The target is a methyltransferase domain-containing protein, and the sequence used here may be just one domain of it. The site spans helices near its N-terminus, an adjoining loop, strands near its C-terminus and the loops in between, and it mixes aromatic and charged side chains.

Target sequence: MMTEAELTPAEFWERRYGEADRMWSGKVNTALAAVVADLAPGRSLDLGCGEGGDVLWLAEHGWQATGIDLSQTAVARGRAEALSRGVEATFIAADLGDWIENPRAIDGSEAPFDLVTASFLQSPAHLPRPEALRAAAARVAPGGRLVLVSHGAPPSWAAGEQSGHSGTGHQHHGPGYFPTPEAELADLALHPEVWEVDIAELRHRAAIGPDGEAGTHYDTVVVARKR

The starting binder has three helices and this sequence: MKFLENISEDQFLDYLDDVTHAVLFYYAEWFKNFKGEDSEKAKKKMDDLLKEVRGYFKSDLSKFSNEERKKVVKEFNKRLEKIREGFR

In silico complex, binder last:
């Protein structure tokens, strides 16, 4: 029997998903929903889609939505939920490292997307995150948008824990990395003549601390538009 | 800042997803190089907490009162802190 330390990223995620009927709430990310509310629907790609909460919500709101996730179990659940809701959405089980090397063959689209999203694209197993973010930007169509939502800092009651980094595009990501808006932009390395950054901020959410005290969660939100 | 007076169902679902993210962070630390006195106990705490979160997704959360939601949040945050302490 393999220990958890011996699992590939795919095996790790399959084991976690296999331990229950559902891993996530299925709720759309609120920051994503707010950004998208004013956009005309087009074609969308969600990276690390999990069980498909964001993909399904986009599909229900008129988008031709595609999701990619490493876990075949998560993808199967997304497909089943799409069928149950009577909506069309495409779910693809694939390693993002493979997608980076050959994106069009894996995401199934000759044309770029009007919206590329990644919500909480962080993994206990190794993920080539800066490369994935740059590949995501490359798949955005002119006039389209990239939307990133991440855990940007430890909660306020965990003061002193490391958040983000201040360096440029060679910074590495692992489990427990908290990308700040500045770190996300550095990793994306968006050329300003091609891109307009509409949002790059650390958003505060009210929270309850371990002793019942008022606290704060922090989310990094980046929204960039390709000219 | 004032203690939150009400936790909506949407906020509670966001919180449960936040707990899952935190547990996944601690699995990653456990993978790398766990230095606690009892790595099996630390893993069990993570496994148990994740199982309980997933259990709430089977429940009719609309029937949970605000006080029940607050109680869960306080309890789970205490358990997350104990998990974090095991990695010091």
């Amino acid at each position: 029997m393999m220990t958890e330390a011996e699992l590939t990223p795919a095996e790790f995620w399959e084991r976690r998903y296999g331990e229950a009927d559902r891993m996530w709430s299925g709720k759309v990310n609120t920051a994503l929903a707010a950004v998208v509310a004013d956009l005309a629907p087009g074609r969308s790609l969600d990276l690390g889609c999990g069980e498909g909460g964001d993909v399904l919500w986009l599909a229900e709101h008129g988008w031709q939505a595609t999701g990619i996730d490493l876990s075949q179990t998560a993808v199967a659940r997304g497909r089943a939920e799409a069928l149950s809701r009577g909506v069309e959405a495409t779910f693809i089980a694939a390693d993002l490292g493979d997608w980076i090397e050959n994106p069009r063959a894996i995401d199934g689209s000759e044309a770029p997307f009007d919206l590329v999203t990644a919500s909480f694209l962080q993994s206990p197993a190794h993920l080539p995150r800066p490369e994935a973010l740059r590949a995501a930007a490359a798949r955005v169509a002119p006039g389209g948008r990239l939307v990133l939502v991440s855990h940007g800092a430890p909660p306020s009651w965990a003061a002193g824990e490391q958040s983000g980094h201040s360096g440029t595009g060679h910074q590495h990501h692992g489990p427990g990395y908290f990308p700040t808006p500045e770190a996300e932009l550095a990793d994306l390395a968006l050329h300003p003549e091609v891109w307009e950054v509409d949002i790059a901020e650390l958003r505060h959410r009210a929270a309850i601390g371990p002793d019942g005290e008022a606290g704060t969660h922090y989310d990094t939100v980046v929204v960039a538009r390709k000219r | 800042m004032k203690f939150l007076e009400n936790i909506s169902e949407d906020q509670f679902l966001d919180y449960l997803d936040d707990v899952t993210h935190a547990v996944l962070f601690y699995y990653a630390e456990w993978f790398k190089n766990f230095k606690g006195e009892d790595s099996e106990k630390a893993k069990k705490k993570m496994d148990d907490l994740l199982k309980e979160v997933r259990g709430y997704f089977k429940s009719d959360l609309s029937k949970f009162s605000n006080e029940e939601r607050k109680k869960v949040v306080k309890e789970f945050n205490k358990r997350l802190e104990k998990i974090r302490e095991g990695f010091r």

Every structure and every effect on binding described here is computed, and none is measured. Residues belong to the binder unless marked as the target's.

The first variant replaces Asp17 with Leu in the first helix, where the aspartate lies against target Trp24 and Ser25 and hydrogen bonds to the serine's side chain and backbone. Due to this replacement, the predicted interaction is undermined. Leu17 only grazes those residues, and the binder shifts. The likely cause is that a hydrocarbon side chain cannot make the hydrogen bonds. The starting design remains the running best.

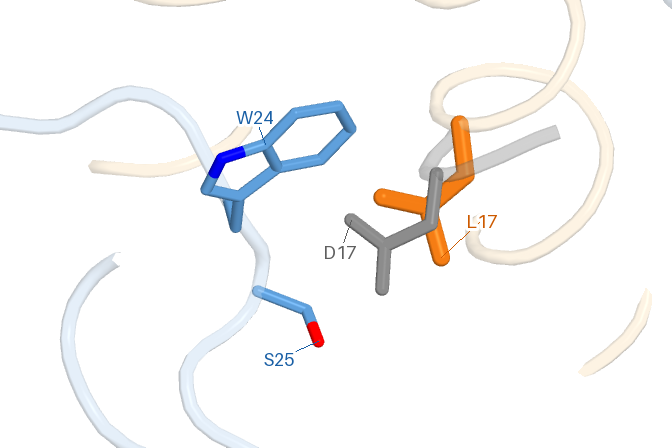
Asp17 to Leu beside target Trp24 and Ser25, with the old side chain in gray, the new one in orange and target residues in blue. The close-ups each come from a single predicted structure, whose polar contacts are dashed; the text counts only contacts that most of the models share.

Glu29 to Leu changes a first-helix residue that only brushes target Pro175. The replacement appears, in the prediction, to improve binding to the target. Leu29 makes no lasting contact, but the binder shifts: Asp18 reaches target His217, His21 hydrogen bonds to target His151, and Phe25 meets target Phe178. The benefit is probably indirect, through this new seating. Leu29 is carried forward.

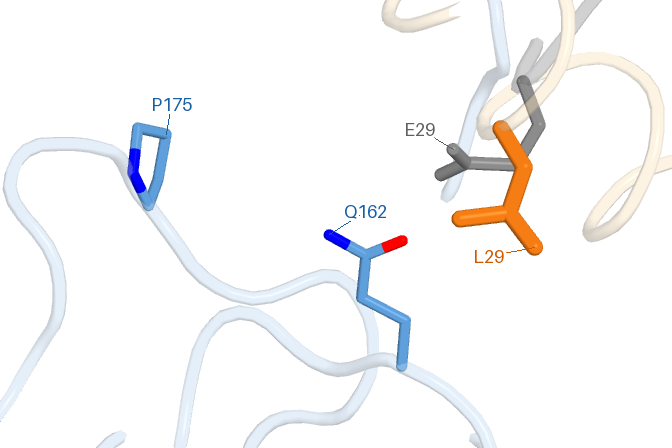
Glu29 to Leu, with target Gln162 and Pro175.

Next come Asp10 to Trp and Leu24 to Ile, both in the first helix. Asp10 makes a salt bridge and a backbone hydrogen bond with target Lys27, while Leu24 nestles against target Trp13, Trp24 and Pro124. The variant is expected to lose much of its affinity for the target. Trp10 touches the lysine without either polar link, and Ile24 keeps the old contacts and adds target Met23. The lost charge pair may be responsible, as may isoleucine's poorer fit in a helix. Neither is kept.

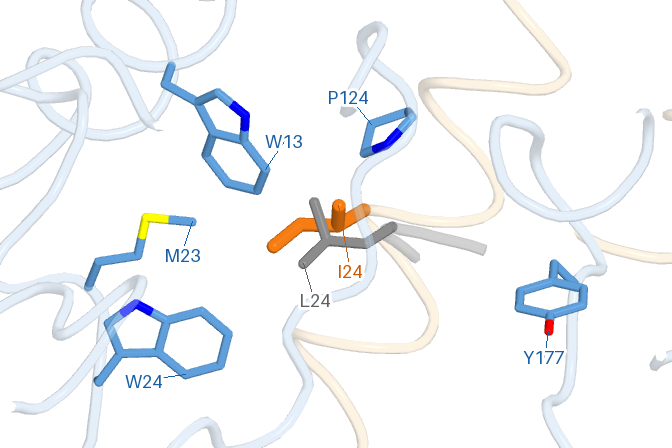
Leu24 to Ile among target Trp13, Met23, Trp24, Pro124 and Tyr177.

Ala28 to Gly removes a first-helix methyl group resting on target Pro124 and Tyr177. Following this replacement, the target is predicted to be bound about as well as by the running best. Gly28 makes only faint contacts, but Phe25 and Leu29 now reach target His173, which may compensate. Ala28 stays.

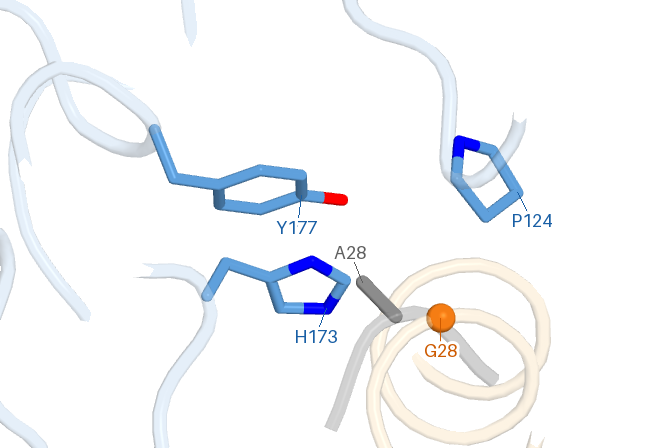
Ala28 to Gly near target Pro124, His173 and Tyr177.

Phe57 to Leu alters a second-helix residue that covers the target loop from Arg22 to Ser25. The variant binds the target about as well in the model. Leu57 still covers Met23 to Ser25 of that loop and adds a backbone hydrogen bond to target Arg22, so the ring seems dispensable. The running best is unchanged.

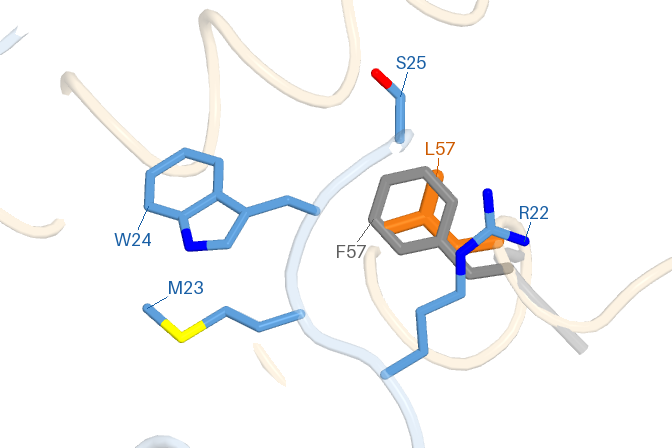
Phe57 to Leu against target Arg22, Met23, Trp24 and Ser25.

The following variant combines Leu4 to Ile, Trp30 to Tyr and Arg54 to Ser. Leu4, in the N-terminal loop, touches target Ile208 and Ala214, and Trp30, in the first helix, touches target Glu4. Arg54, in the second helix, forms a salt bridge with target Glu19 and hydrogen bonds to the backbone of target Arg16, close to that residue's like charge. Due to these replacements, the computed interaction is reinforced.

Ile4 adds contact with target Glu213 and a backbone hydrogen bond to target Gly212, while Tyr30 has no stable partner. Ser54 hydrogen bonds to the backbone of target Asp21 and Arg22, and Asp47 now pairs with target Arg16. Relief of charge repulsion is a plausible contributor, though no replacement is isolated. All three are carried forward.

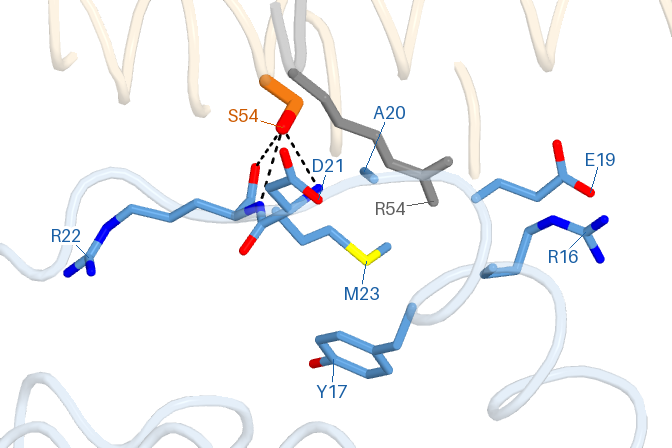
Arg54 to Ser, with target Arg16, Tyr17 and Glu19 through Met23.

Phe31 to Leu is then paired with Phe57 to Leu. Phe31, in the first helix, contacts target Glu4, Ala5, Phe12, Pro124 and Ala125, and Phe57 still covers the target loop. The pair appears to improve modelled binding to the target. Leu31 retains target Glu4, Phe12 and Pro124, Leu57 bonds through its backbone to target Arg22, and Leu24 regains target Pro124. Smaller side chains may let the helices settle more snugly. Leu57 alone was neutral in an earlier design, which hints at Leu31 or the combination. Both are carried forward.

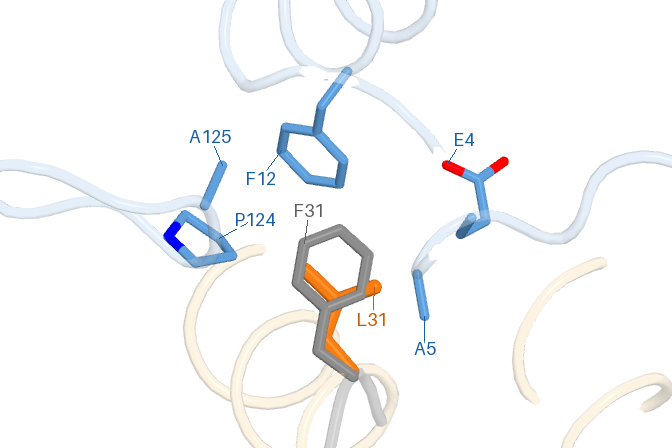
Phe31 to Leu among target Glu4, Ala5, Phe12, Pro124 and Ala125.

Phe25 to Asn comes with Ser54 to Arg. Phe25, in the first helix, lies against target Tyr177 and Phe178, and Ser54 bonds to the target loop's backbone. The variant is predicted to suffer a large loss of affinity. Asn25 leaves the aromatic pair, Arg54 lacks the serine's hydrogen bonds, and Tyr27 and Asp47 lose their polar links to target Arg16. Lost ring packing and the returning positive charge could each contribute. Neither is kept.

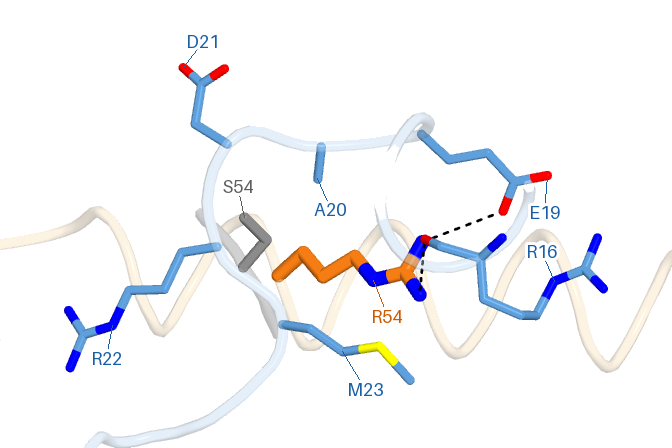
Ser54 to Arg, with target Arg16 and Glu19 through Met23.

Ile4 to Val shortens a residue that touches target Ile208, Glu213 and Ala214 and bonds through its backbone to target Gly212. Following this replacement, the target is expected to be bound about as well as by the running best. Val4 loses target Ile208 and the hydrogen bond but still lies along target Gly212 to Ala214, which apparently suffices. Ile4 stays.

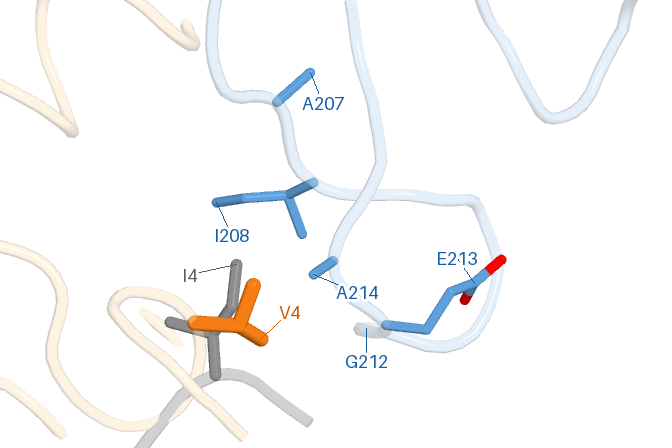
Ile4 to Val beside target Ala207, Ile208, Gly212, Glu213 and Ala214.

Ile7 to Met and Asp47 to Glu follow. Ile7, in the N-terminal loop, touches target Ile208, and Asp47, in the second helix, pairs with target Arg16 near target Glu19. In the prediction, the variant binds the target about as well. Met7 preserves the hydrophobic contact, whereas Glu47 loses the salt bridge and sits near acidic target Glu4 and Glu19. That bridge therefore seems inessential. Neither is adopted.

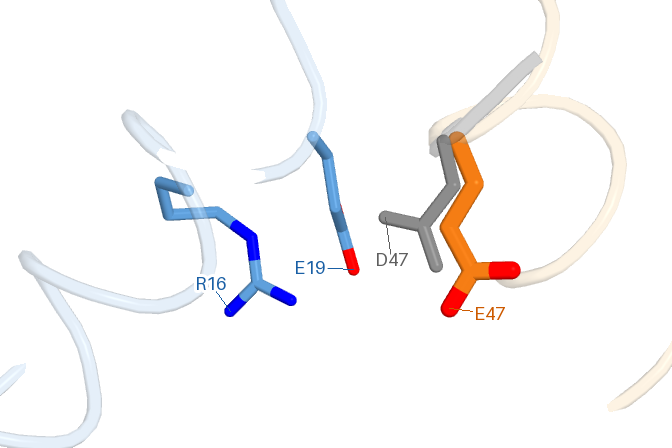
Asp47 to Glu, with target Arg16 and Glu19.

Another variant carries Asp10 to Glu, Asp14 to Tyr and Leu31 to Val, all in the first helix. Both aspartates form salt bridges with target Lys27, and Leu31 touches target Glu4, Phe12 and Pro124. Due to offsetting effects, perhaps, the predicted interaction is essentially undisturbed. Glu10 keeps its salt bridge, and Tyr14 meets target Lys27 and Thr30 and hydrogen bonds to the backbone of target Val28. Val31 only skims its patch. A single acid may be enough for the lysine. The running best stands.

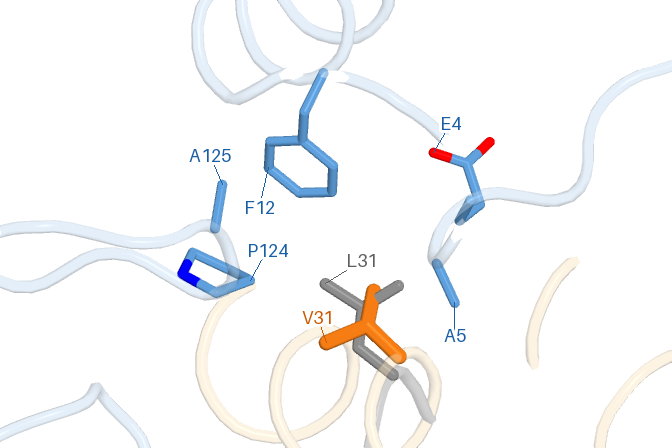
Leu31 to Val among target Glu4, Ala5, Phe12, Pro124 and Ala125.

Asp17 to Ala, Ala28 to Asn and Lys58 to Trp are made together. Asp17 hydrogen bonds to target Ser25, Ala28 rests on target Pro124 and Tyr177, and Lys58, in the second helix, pairs with target Asp21. The combination appears to impair predicted binding severely. No reliable placement emerges, so new contacts cannot be read. Removing Asp17 is a reasonable suspect, given the leucine result there, but the other replacements may also matter. None is kept.

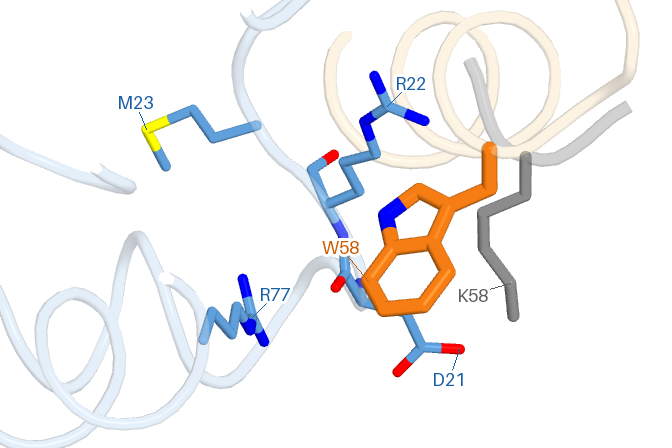
Lys58 to Trp, laid onto the earlier design's pose, with target Asp21, Arg22, Met23 and Arg77.

Ile4 to Met accompanies Thr20 to Phe. Ile4 lies by target Ile208 and Gly212 to Ala214, and Thr20, in the first helix, sits against target Met23 and Trp24. The variant is expected to lose a great deal of affinity. The model cannot place it with confidence. A phenyl ring may be too bulky for the threonine's space, although Met4 cannot be excluded. Both are dropped.

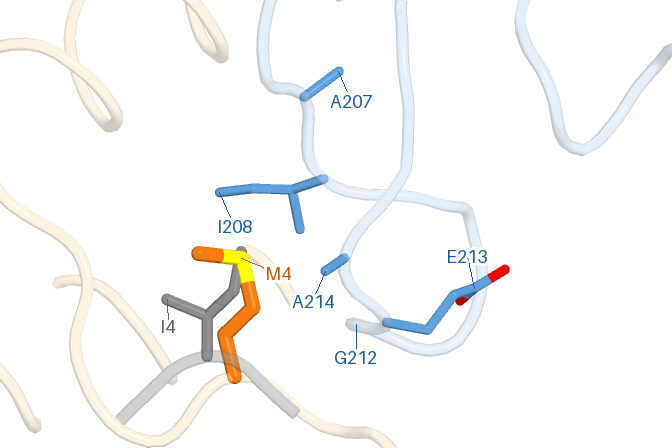
Ile4 to Met beside target Ala207, Ile208, Gly212, Glu213 and Ala214.

Ile4 to Lys is also combined with Thr20 to Phe, starting from the same contacts. Following these replacements, the target is predicted to be bound far worse than by the running best. Again the binder's position is uncertain. The shared Phe20 is the simplest explanation, but it is never tested alone. Ile4 and Thr20 stay.

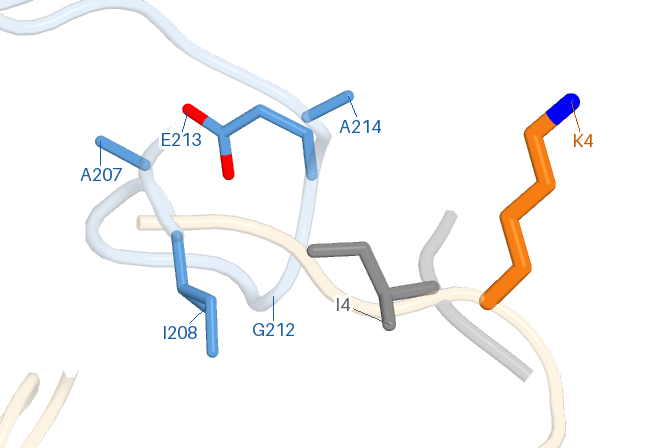
Ile4 to Lys, laid onto the earlier design's pose, with target Ala207, Ile208, Gly212, Glu213 and Ala214.

Tyr15 to Arg and Ala28 to Val alter first-helix residues that touch, respectively, target Ile208 and target Pro124 and Tyr177. As modelled, the variant binds the target about as well. Arg15 hydrogen bonds to the backbone of target Ala206 but approaches the like charge of target Arg205, and Val28 keeps only the proline contact. Gains and losses may cancel. Neither is adopted.

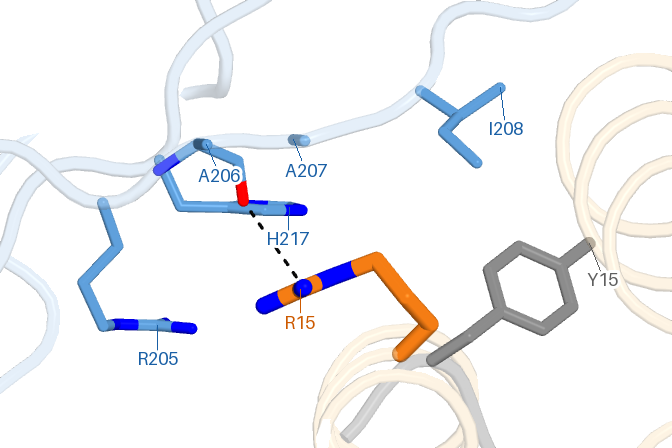
Tyr15 to Arg, with target Arg205, Ala206, Ala207, Ile208 and His217.

Tyr15 to Phe removes the hydroxyl from the ring that touches target Ile208. Despite this replacement, the computed interaction is largely undisturbed. Phe15 has no persistent target contact, suggesting that this position contributes little. Tyr15 stays.

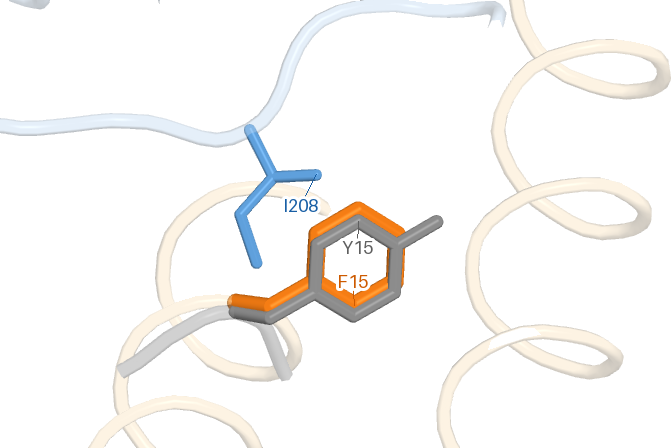
Tyr15 to Phe near target Ile208.

The best design overall carries Leu4 to Ile, Glu29 to Leu, Trp30 to Tyr, Phe31 to Leu, Arg54 to Ser and Phe57 to Leu. It is predicted to bind far better than the start, with a confidently modelled interface.

Final sequence: MKFIENISEDQFLDYLDDVTHAVLFYYALYLKNFKGEDSEKAKKKMDDLLKEVSGYLKSDLSKFSNEERKKVVKEFNKRLEKIREGFR

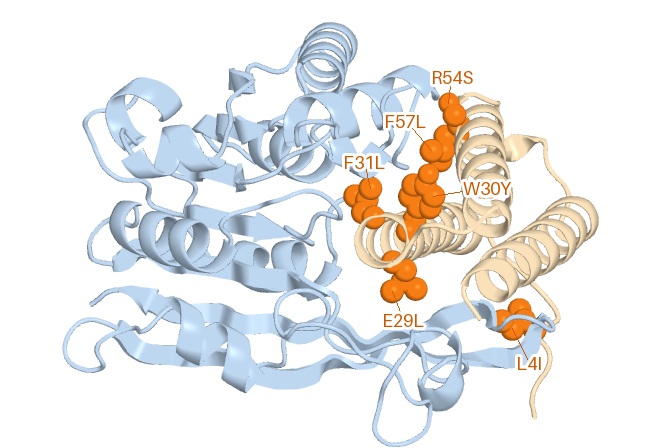
The whole final complex, with the target in pale blue, the binder in pale orange and side chains that differ from the start as orange spheres.

The predictions favor an interface carried mainly by the first helix. Asp17, bonding to target Ser25, has the most direct support, along with leucine over glutamate at position 29. His21 and Asp18 reach target His151 and His217, though neither was varied. Combined replacements suggest an acid at position 10 for target Lys27, a compact residue at 20, leucine at 24 near the target tryptophans, and an aromatic ring at 25 against target Tyr177 and Phe178.

Around this core, the predictions favor leucine at 31 and 57, a small hydrogen-bonding residue at 54, and a branched hydrophobic residue at 4. Position 15 is tolerant, and 28 accepts glycine, alanine or valine. The clearest thing to avoid is losing the hydrogen bonds at 17. On less direct evidence, the predictions also disfavor bulk at 20, stripping the charge from 10 or the ring from 25, and placing a positive charge at 54 beside target Arg16.